A minibinder against a Bacteroidota TonB C-terminal domain-containing protein

The starting design was a 71-residue minibinder that laid its β-sheet against a helix of the target, a TonB C-terminal domain-containing protein from Bacteroidota, and paired its first strand with a target strand. All structures and outcomes described here were predicted by modelling, and none was checked by experiment.

Target sequence: MPVKQDYDGEFKTVQIQERFPDGLAGWTKFLEKNLNRDLPVNNGAPAGIYTVVVSFVVNKDGIISEVQAENDPGYGTGAEAVRAIRKGPNWIPAEQNGRKVVYRQRRPLALEFLRMDSNSSKM

Starting design: DKFEEIKRLLPGFLSIVDEAPDGTIYVYFYDKKTDKVYRIRQKDNKTYLEIYINGKWVLLEYRNGKWEIVQ

Here is the predicted structure of the unmutated complex.
Amino acid sequence: MPVKQDYDGEFKTVQIQERFPDGLAGWTKFLEKNLNRDLPVNNGAPAGIYTVVVSFVVNKDGIISEVQAENDPGYGTGAEAVRAIRKGPNWIPAEQNGRKVVYRQRRPLALEFLRMDSNSSKM
Amino acid sequence: DKFEEIKRLLPGFLSIVDEAPDGTIYVYFYDKKTDKVYRIRQKDNKTYLEIYINGKWVLLEYRNGKWEIVQ
């Protein structure tokens, strides 16, 4: 019997979204350790907060694909976020009615560069 | 000032914002000096600081010039 098309496709909403190992704590630690914090400064970024919204698909096996920066604040931040995320481990897949499903996740990453003001670095 | 003391913990690079369905806002950040992840939890104009220890979020309060774990 042929299977219905929508069982293998990307879900629009899910009961349980995919999760990084050890949740948002693990996600935060991974990104902080793997993002190049010098890159925006070296590209001339002024002090401030730069938000990159990233999206990616997690399949039923936890493999990520289609990693995109949905916006690019500039100074290399978008490309750097994509690069770092692609190097990450598999995720725990999204679930719907107790079954693993394919789902696209979007996450904002706020990058703050206080070190452009060397006089305030003593904080 | 509780908000100013939270700022002293911020490493000045990455934070991750997550909004729960009930409107609670979480801001996650990692501190290299302690090798710990923290989050700011904000709901109904109340702000809390929590630290991630052994798989659990534990409340912190600022007391007598330092942050202390609260049960």

The binder's Phe13, in the loop before strand 1, nestled among target Glu32, Leu35, Arg37 and Phe113. Binder Leu14, Ile16, Asp18, Tyr28, Tyr30, Val37, Tyr52 and Trp57 lined the target helix, while binder Asp35 formed salt bridges with target Lys29 and Lys33. Each mutant carried several swaps in the binder and was compared with the template from which it was made, the best design up to that point.

The mutant Phe13Glu, Tyr28Gln, Tyr30Arg was predicted to bind much more weakly than the starting design and could not be placed reliably. It removed the loop phenylalanine and two strand 2 rings that had covered the target helix. The new charges may also have met repulsion, Glu13 from target Glu32 and Arg30 from target Lys29 and Lys33.

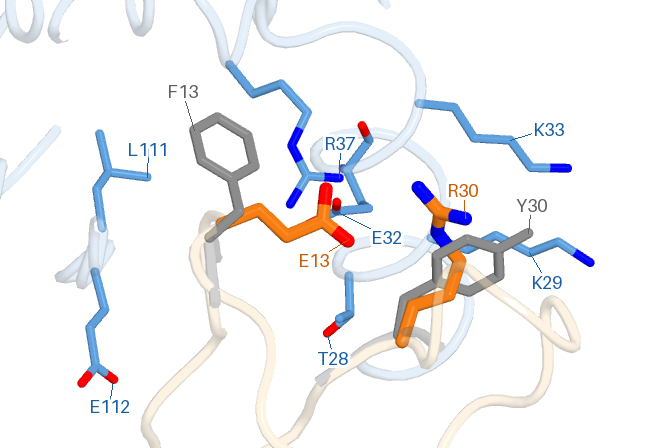
Phe13Glu and Tyr30Arg overlaid on the template's pose, with old side chains gray, new ones orange and target residues, including Glu32, Lys33 and Arg37, blue. The close-ups each come from a single predicted structure, whose polar contacts are dashed; the text follows the consensus of the predictions, so the two can differ.

Ser15Ala, Phe29Ile and Val37Pro, in strands 1, 2 and 3, were computed to be strongly unfavorable, leaving no dependable pose. Ser15 had bonded to target Ala110 through its backbone, and Phe29 had only grazed target Thr28. Val37 had rested on target Ala25 and Thr28, and proline, lacking an amide hydrogen, may have distorted its strand.

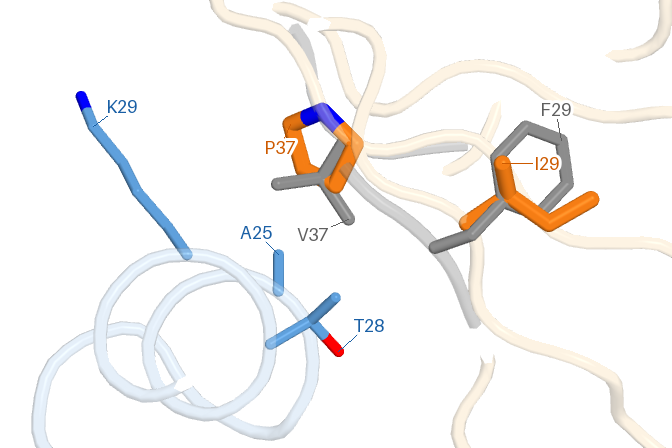
Val37Pro and Phe29Ile beside target Ala25, Thr28 and Lys29.

Combining Phe13Leu, Tyr30Gln and Tyr52His was predicted to diminish binding sharply. Tyr52, in strand 4, had hydrogen-bonded to target Asp22 and touched target Ala25. The mutant's position was uncertain, but shrinking three aromatic side chains at once plausibly cost packing at both ends of the target helix.

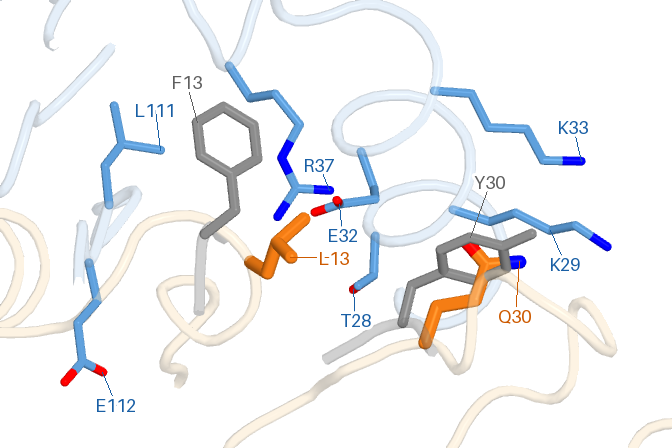
Phe13Leu and Tyr30Gln overlaid on the template's pose near target Lys29, Glu32 and Arg37.

With Leu14Ile, Ile16Val, Val37Thr and Tyr62Glu, the design was predicted to bind more tightly, and it became the template. In strand 1, Ile14 kept leucine's contacts with target Leu31, Glu32 and Leu35, reached target Leu111 and added a backbone hydrogen bond to target Glu32. Val16 still met target Trp27 and Thr28, Thr37 retained only target Ala25, and position 62 in strand 5 remained without a steady partner. Elsewhere, binder Lys7 gained a salt bridge with target Glu112. Isoleucine's branched shape suits a strand and may have helped, although no swap was tested alone.

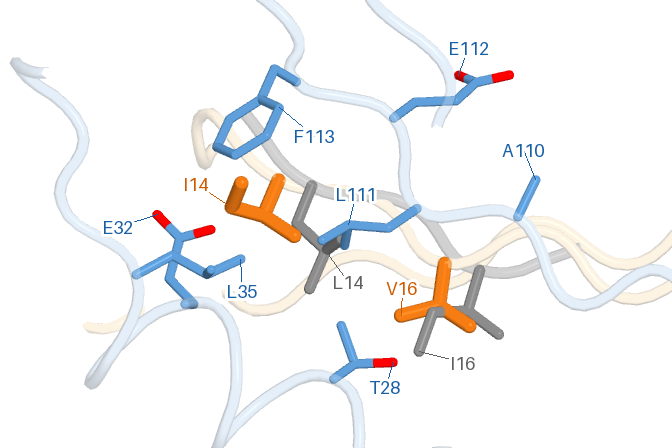
Leu14Ile and Ile16Val with target Thr28, Glu32, Leu35 and Leu111.

Ile14Lys, Val16Ala, Val17Ser and Tyr30Pro were predicted to destabilize the complex severely, and no clear binding mode emerged. Lysine brought a charge to a site bordered by target Leu31, Leu35 and Leu111, and alanine offered less surface to target Trp27. Proline may also have disrupted strand 2.

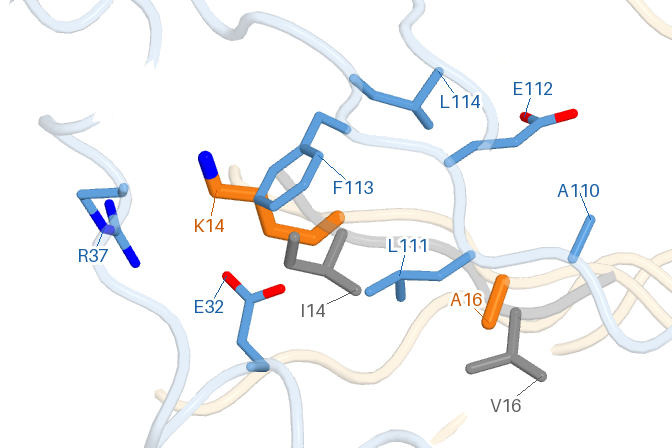
Ile14Lys and Val16Ala overlaid on the template's pose near target Glu32, Leu111 and Phe113.

The combination Phe13Leu, Tyr30Phe, Asp35Gly was computed to be highly unfavorable. It removed the ring beside target Leu35 and Phe113, the tyrosine hydroxyl, and the strand 3 carboxylate that had paired with target Lys29. With the mutant's placement uncertain, these losses could not be weighed against one another.

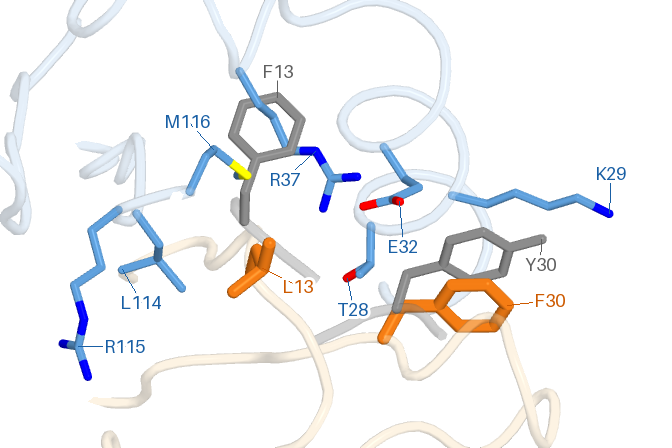
Phe13Leu and Tyr30Phe with target Lys29, Glu32 and Arg37.

A mutant carrying Phe13Met, Val16Lys, Lys32Ile and Tyr52Pro was predicted to bind far more weakly and had no trustworthy pose. Replacing the loop residue Lys32 removed a like charge near target Arg37. Any benefit was probably outweighed by putting lysine against target Trp27 and losing two aromatic rings, along with the hydrogen bond to target Asp22.

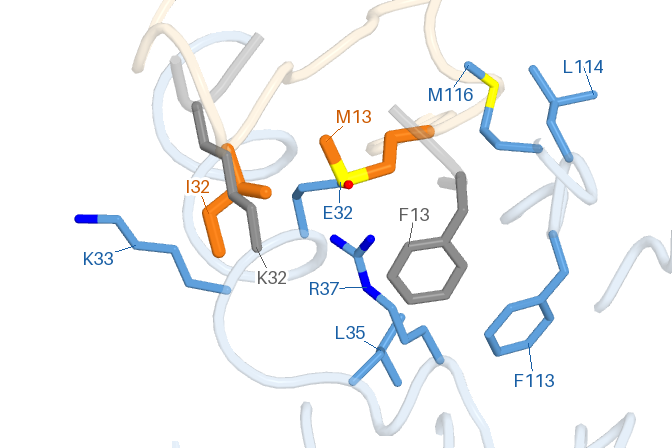
Phe13Met and Lys32Ile overlaid on the template's pose near target Leu35, Arg37 and Phe113.

Pro11Thr, Phe13His, Ile14Leu and Tyr30Ser were predicted to diminish binding greatly, leaving the arrangement unresolved. Pro11, in the loop, had made no lasting contact, and the starting design had accommodated Leu14. The likelier causes were a more polar ring at 13 and a serine too short to cover the target helix from Thr28 to Lys33.

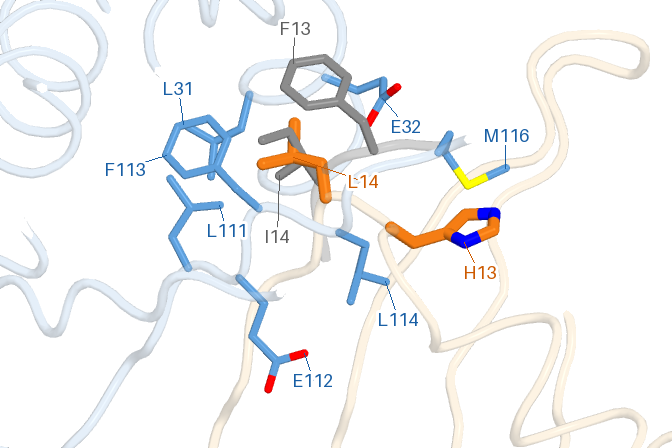
Ile14Leu and Phe13His overlaid on the template's pose near target Leu31, Glu32 and Phe113.

The swaps Ser15Lys, Glu19Val, Phe29Asn and Tyr30Gln, in strands 1 and 2, were computed to be unfavorable. Where Ser15 had only brushed target Ala110, Lys15 made a backbone hydrogen bond to it and a salt bridge with target Glu112. However, Gln30 lost target Lys33, binder Phe13 no longer packed against target Glu32 or Leu35, and binder Ile14 lost its packing with that glutamate. The new polar contacts apparently did not make up for the looser fit.

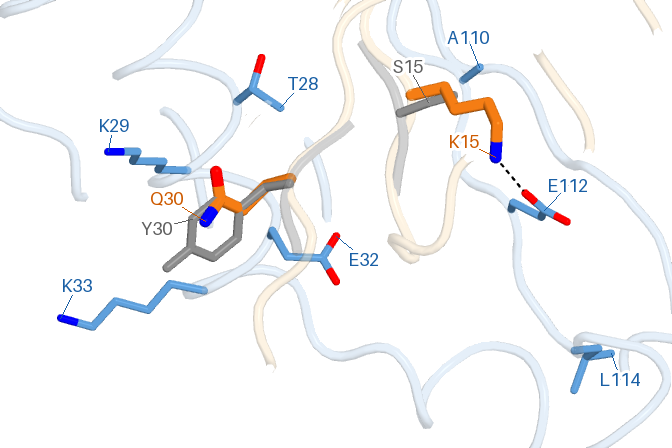
Tyr30Gln and Ser15Lys with target Lys29, Lys33, Ala110 and Glu112.

Lys7Gln, Ile14Lys, Tyr28Arg and Tyr30Phe were predicted to destabilize the complex greatly, and the binder could not be positioned with confidence. Glutamine removed the helix 1 charge that had paired with target Glu112. Lys14 and Arg28 were probably poor matches for the nonpolar surfaces around target Leu31 and Leu24, respectively.

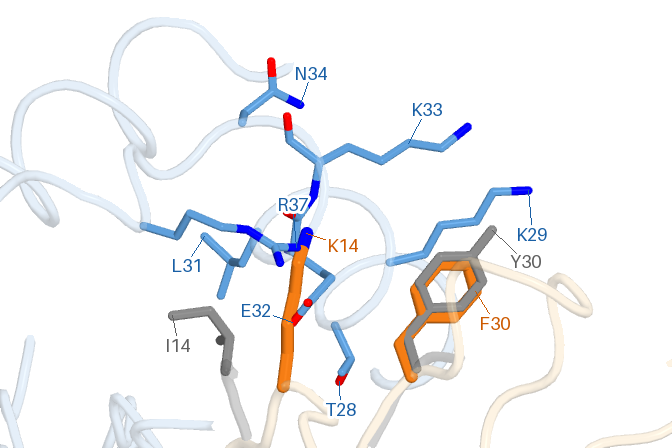
Ile14Lys and Tyr30Phe overlaid on the template's pose near target Leu31, Glu32 and Lys33.

With Phe13Asp, Phe29Thr and Tyr30Trp, the design was predicted to bind more weakly. Asp13 formed a salt bridge with target Arg37, but gave up target Leu35 and Phe113 and sat near the like charge of target Glu32. Trp30 kept most of tyrosine's contacts but lost target Thr28, which Thr29 still only skimmed. An ion pair seemed a poor exchange for hydrophobic packing here.

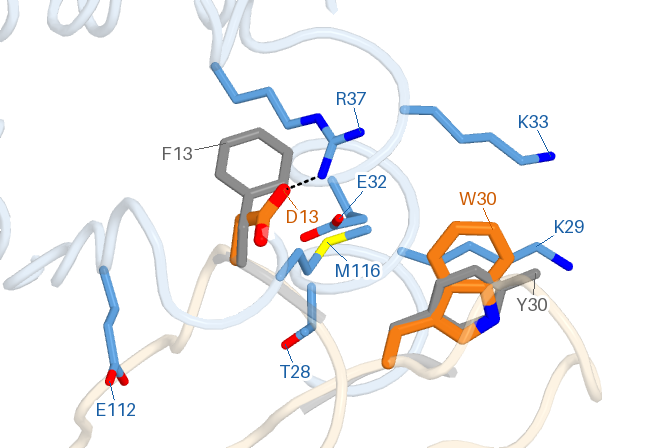
Phe13Asp and Tyr30Trp with target Thr28, Glu32, Lys33 and Arg37.

Lys7Arg, Val16Ile and Tyr30His left predicted binding essentially unchanged, so the template was kept. Arg7 preserved the salt bridge with target Glu112, and the larger Ile16 additionally reached target Leu31 and Leu109. His30 lost target Lys33, which was picked up by binder Lys32 and Asp35. Gains and losses may have cancelled.

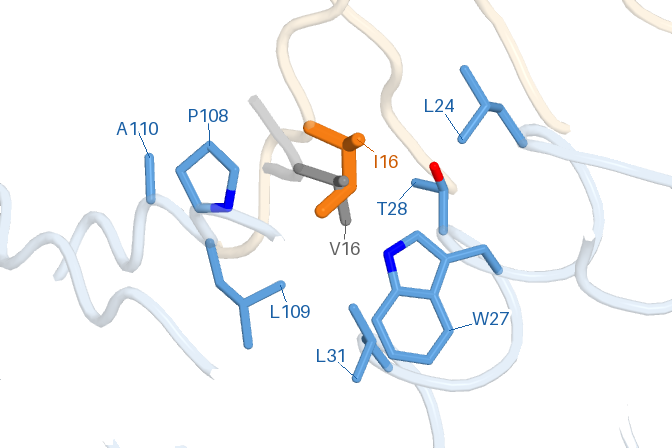
Val16Ile among target Trp27, Thr28, Leu31 and Leu109.

Together, Gly12Lys, Phe13Ile, Val16Ile and Tyr30Phe were computed to be strongly unfavorable, and the binder shifted on the target. Lys12 made a backbone hydrogen bond to target Arg37, Ile16 again extended its reach, and Phe30 kept tyrosine's partners. Ile13, however, touched only target Glu32, and binder Asp35 lost its salt bridge with target Lys29. This pattern pointed to the altered loop as the probable cause.

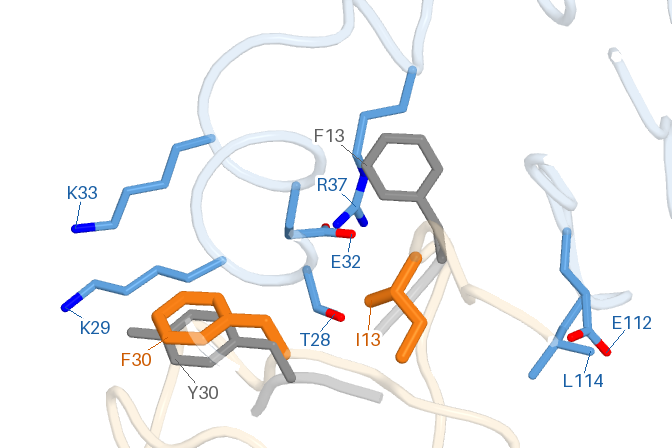
Phe13Ile and Tyr30Phe with target Lys29, Glu32, Lys33 and Arg37.

Leu9Asp, Val17Leu and Val27Ser were predicted to boost binding, and this mutant became the template. In helix 1, Leu9 had lacked a steady partner, whereas Asp9 hydrogen-bonded to target Asn119 and formed a salt bridge with target Lys122. In strand 1, Leu17 turned a marginal contact with target Pro108 into packing and a backbone hydrogen bond, while position 27 in strand 2 stayed out of the interface. Binder Glu62, introduced earlier, now paired with target Lys122 too, and binder Lys66 engaged target Ser121 and Lys122. The gain plausibly came from recruiting the target's C-terminal segment and extending the strand pairing.

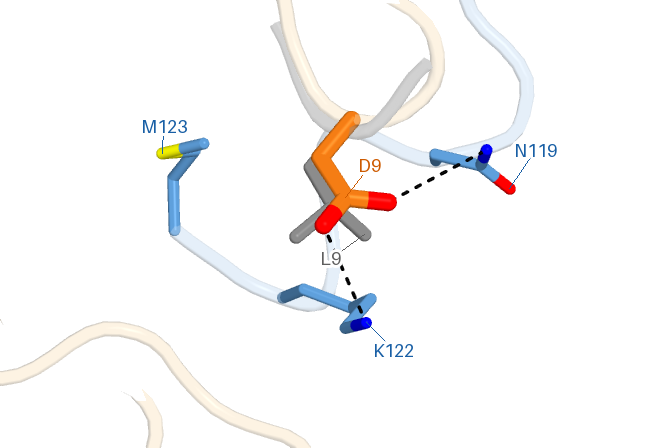
Leu9Asp with target Asn119, Lys122 and Met123.

The mutant Phe13Tyr, Tyr28His, Asp35Gln, Thr37Leu was predicted to bind much more weakly, with no well-defined pose. It added a hydroxyl near target Leu35 and Phe113, shrank the ring over target Leu24, neutralized the partner of target Lys29 and put more bulk against target Ala25. Any of these could have contributed.

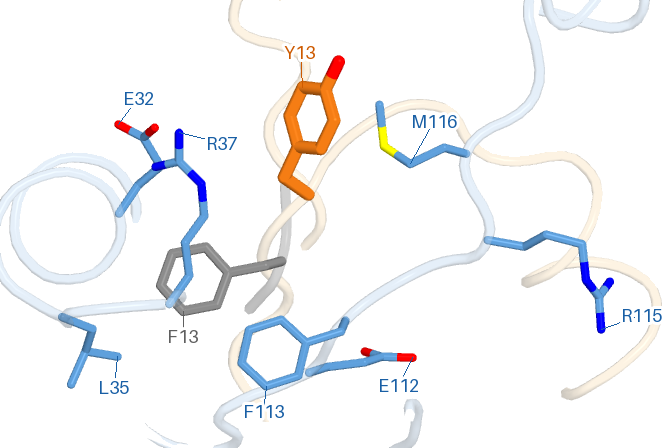
Phe13Tyr among target Glu32, Leu35, Arg37 and Phe113.

Leu10Met, Val16Ile, Leu17Ala and Tyr30Leu were predicted to destabilize the complex severely, and their new contacts could not be established. Leu10, in the loop, had lain against target Met123, Leu17 against target Pro108, and Tyr30 across the target helix. Because Ile16 had been tolerated before, disturbed packing at the other three sites seemed the likelier explanation.

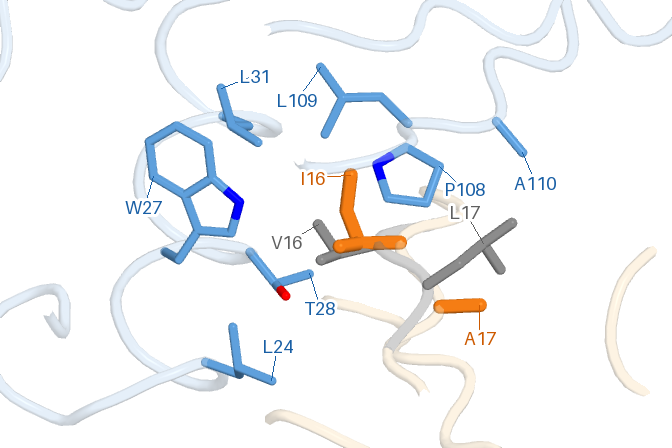
Val16Ile and Leu17Ala overlaid on the template's pose near target Trp27, Pro108 and Leu109.

Arg8Ala, Asp9Thr, Phe13Tyr and Asp35Glu were predicted to diminish binding. Ala8 gave up only glancing contacts, but Thr9 lost the bonds to target Asn119 and Lys122, and binder Lys66 released the same segment. Tyr13 kept its backbone hydrogen bonds yet packed only against target Arg37. Glu35 did not pair with target Lys29 despite retaining the charge, suggesting that side-chain length mattered there.

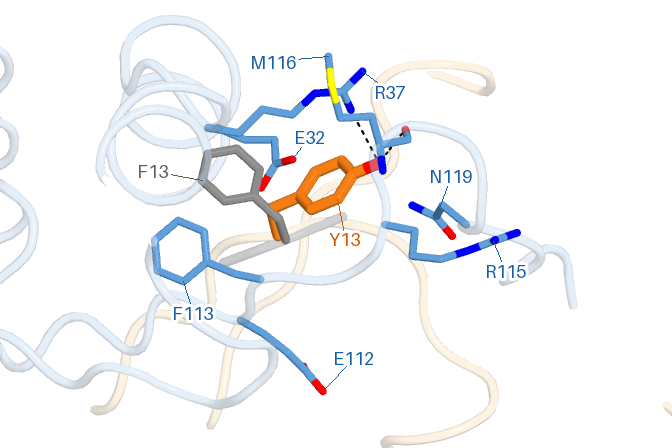
Phe13Tyr with target Glu32, Arg37, Glu112 and Phe113.

Ala20Gly, Ile25Asn and Trp57Phe were computed to be roughly neutral and were not carried forward. Positions 20 and 25, in strands 1 and 2, had no persistent target contact before or after. In strand 5, Phe57 covered target Ala25 as tryptophan had, so the smaller ring appeared sufficient.

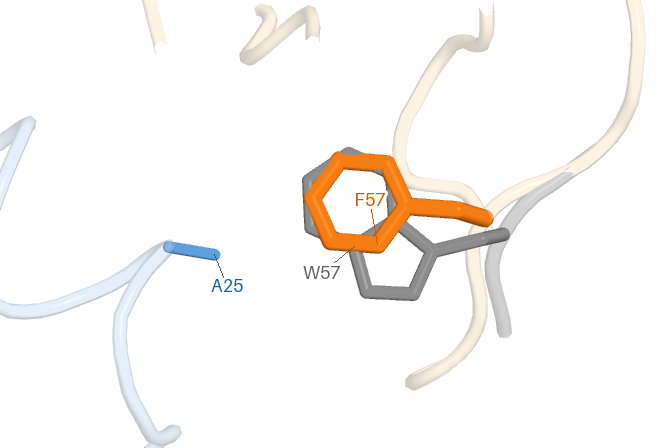
Trp57Phe beside target Ala25.

The best design carried Leu9Asp, Leu14Ile, Ile16Val, Val17Leu, Val27Ser, Val37Thr and Tyr62Glu. It had a confidently modelled interface and was predicted to bind far more tightly than the starting design.

Final design: DKFEEIKRDLPGFISVLDEAPDGTIYSYFYDKKTDKTYRIRQKDNKTYLEIYINGKWVLLEERNGKWEIVQ

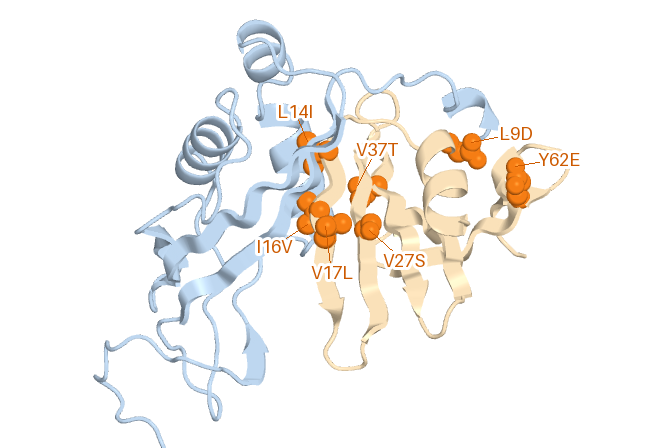
The whole final complex, with the target pale blue, the binder pale orange and side chains that differ from the start as orange spheres.

Against this target, the predictions favored a binder whose backbone at positions 13, 15 and 17 paired with target Glu112, Ala110 and Pro108, with hydrophobic side chains along that stretch. The preferred set was phenylalanine at 13, isoleucine at 14, valine or isoleucine at 16 and leucine at 17. Every mutant that replaced Phe13 fared worse, although each also carried other swaps. Over the target helix, the predictions favored aromatic rings at binder positions 28, 30, 52 and 57, with tyrosine at the first three; His30 and Phe57 were each tolerated in one combination.

Around this core, the favored design matched the target's charges, with a basic residue at 7 for target Glu112, Asp35 for target Lys29, and Asp9 and Glu62 for target Lys122. The predictions argued against lysine at 14 or 16, proline within the strands, and trading hydrophobic or aromatic packing for an extra salt bridge.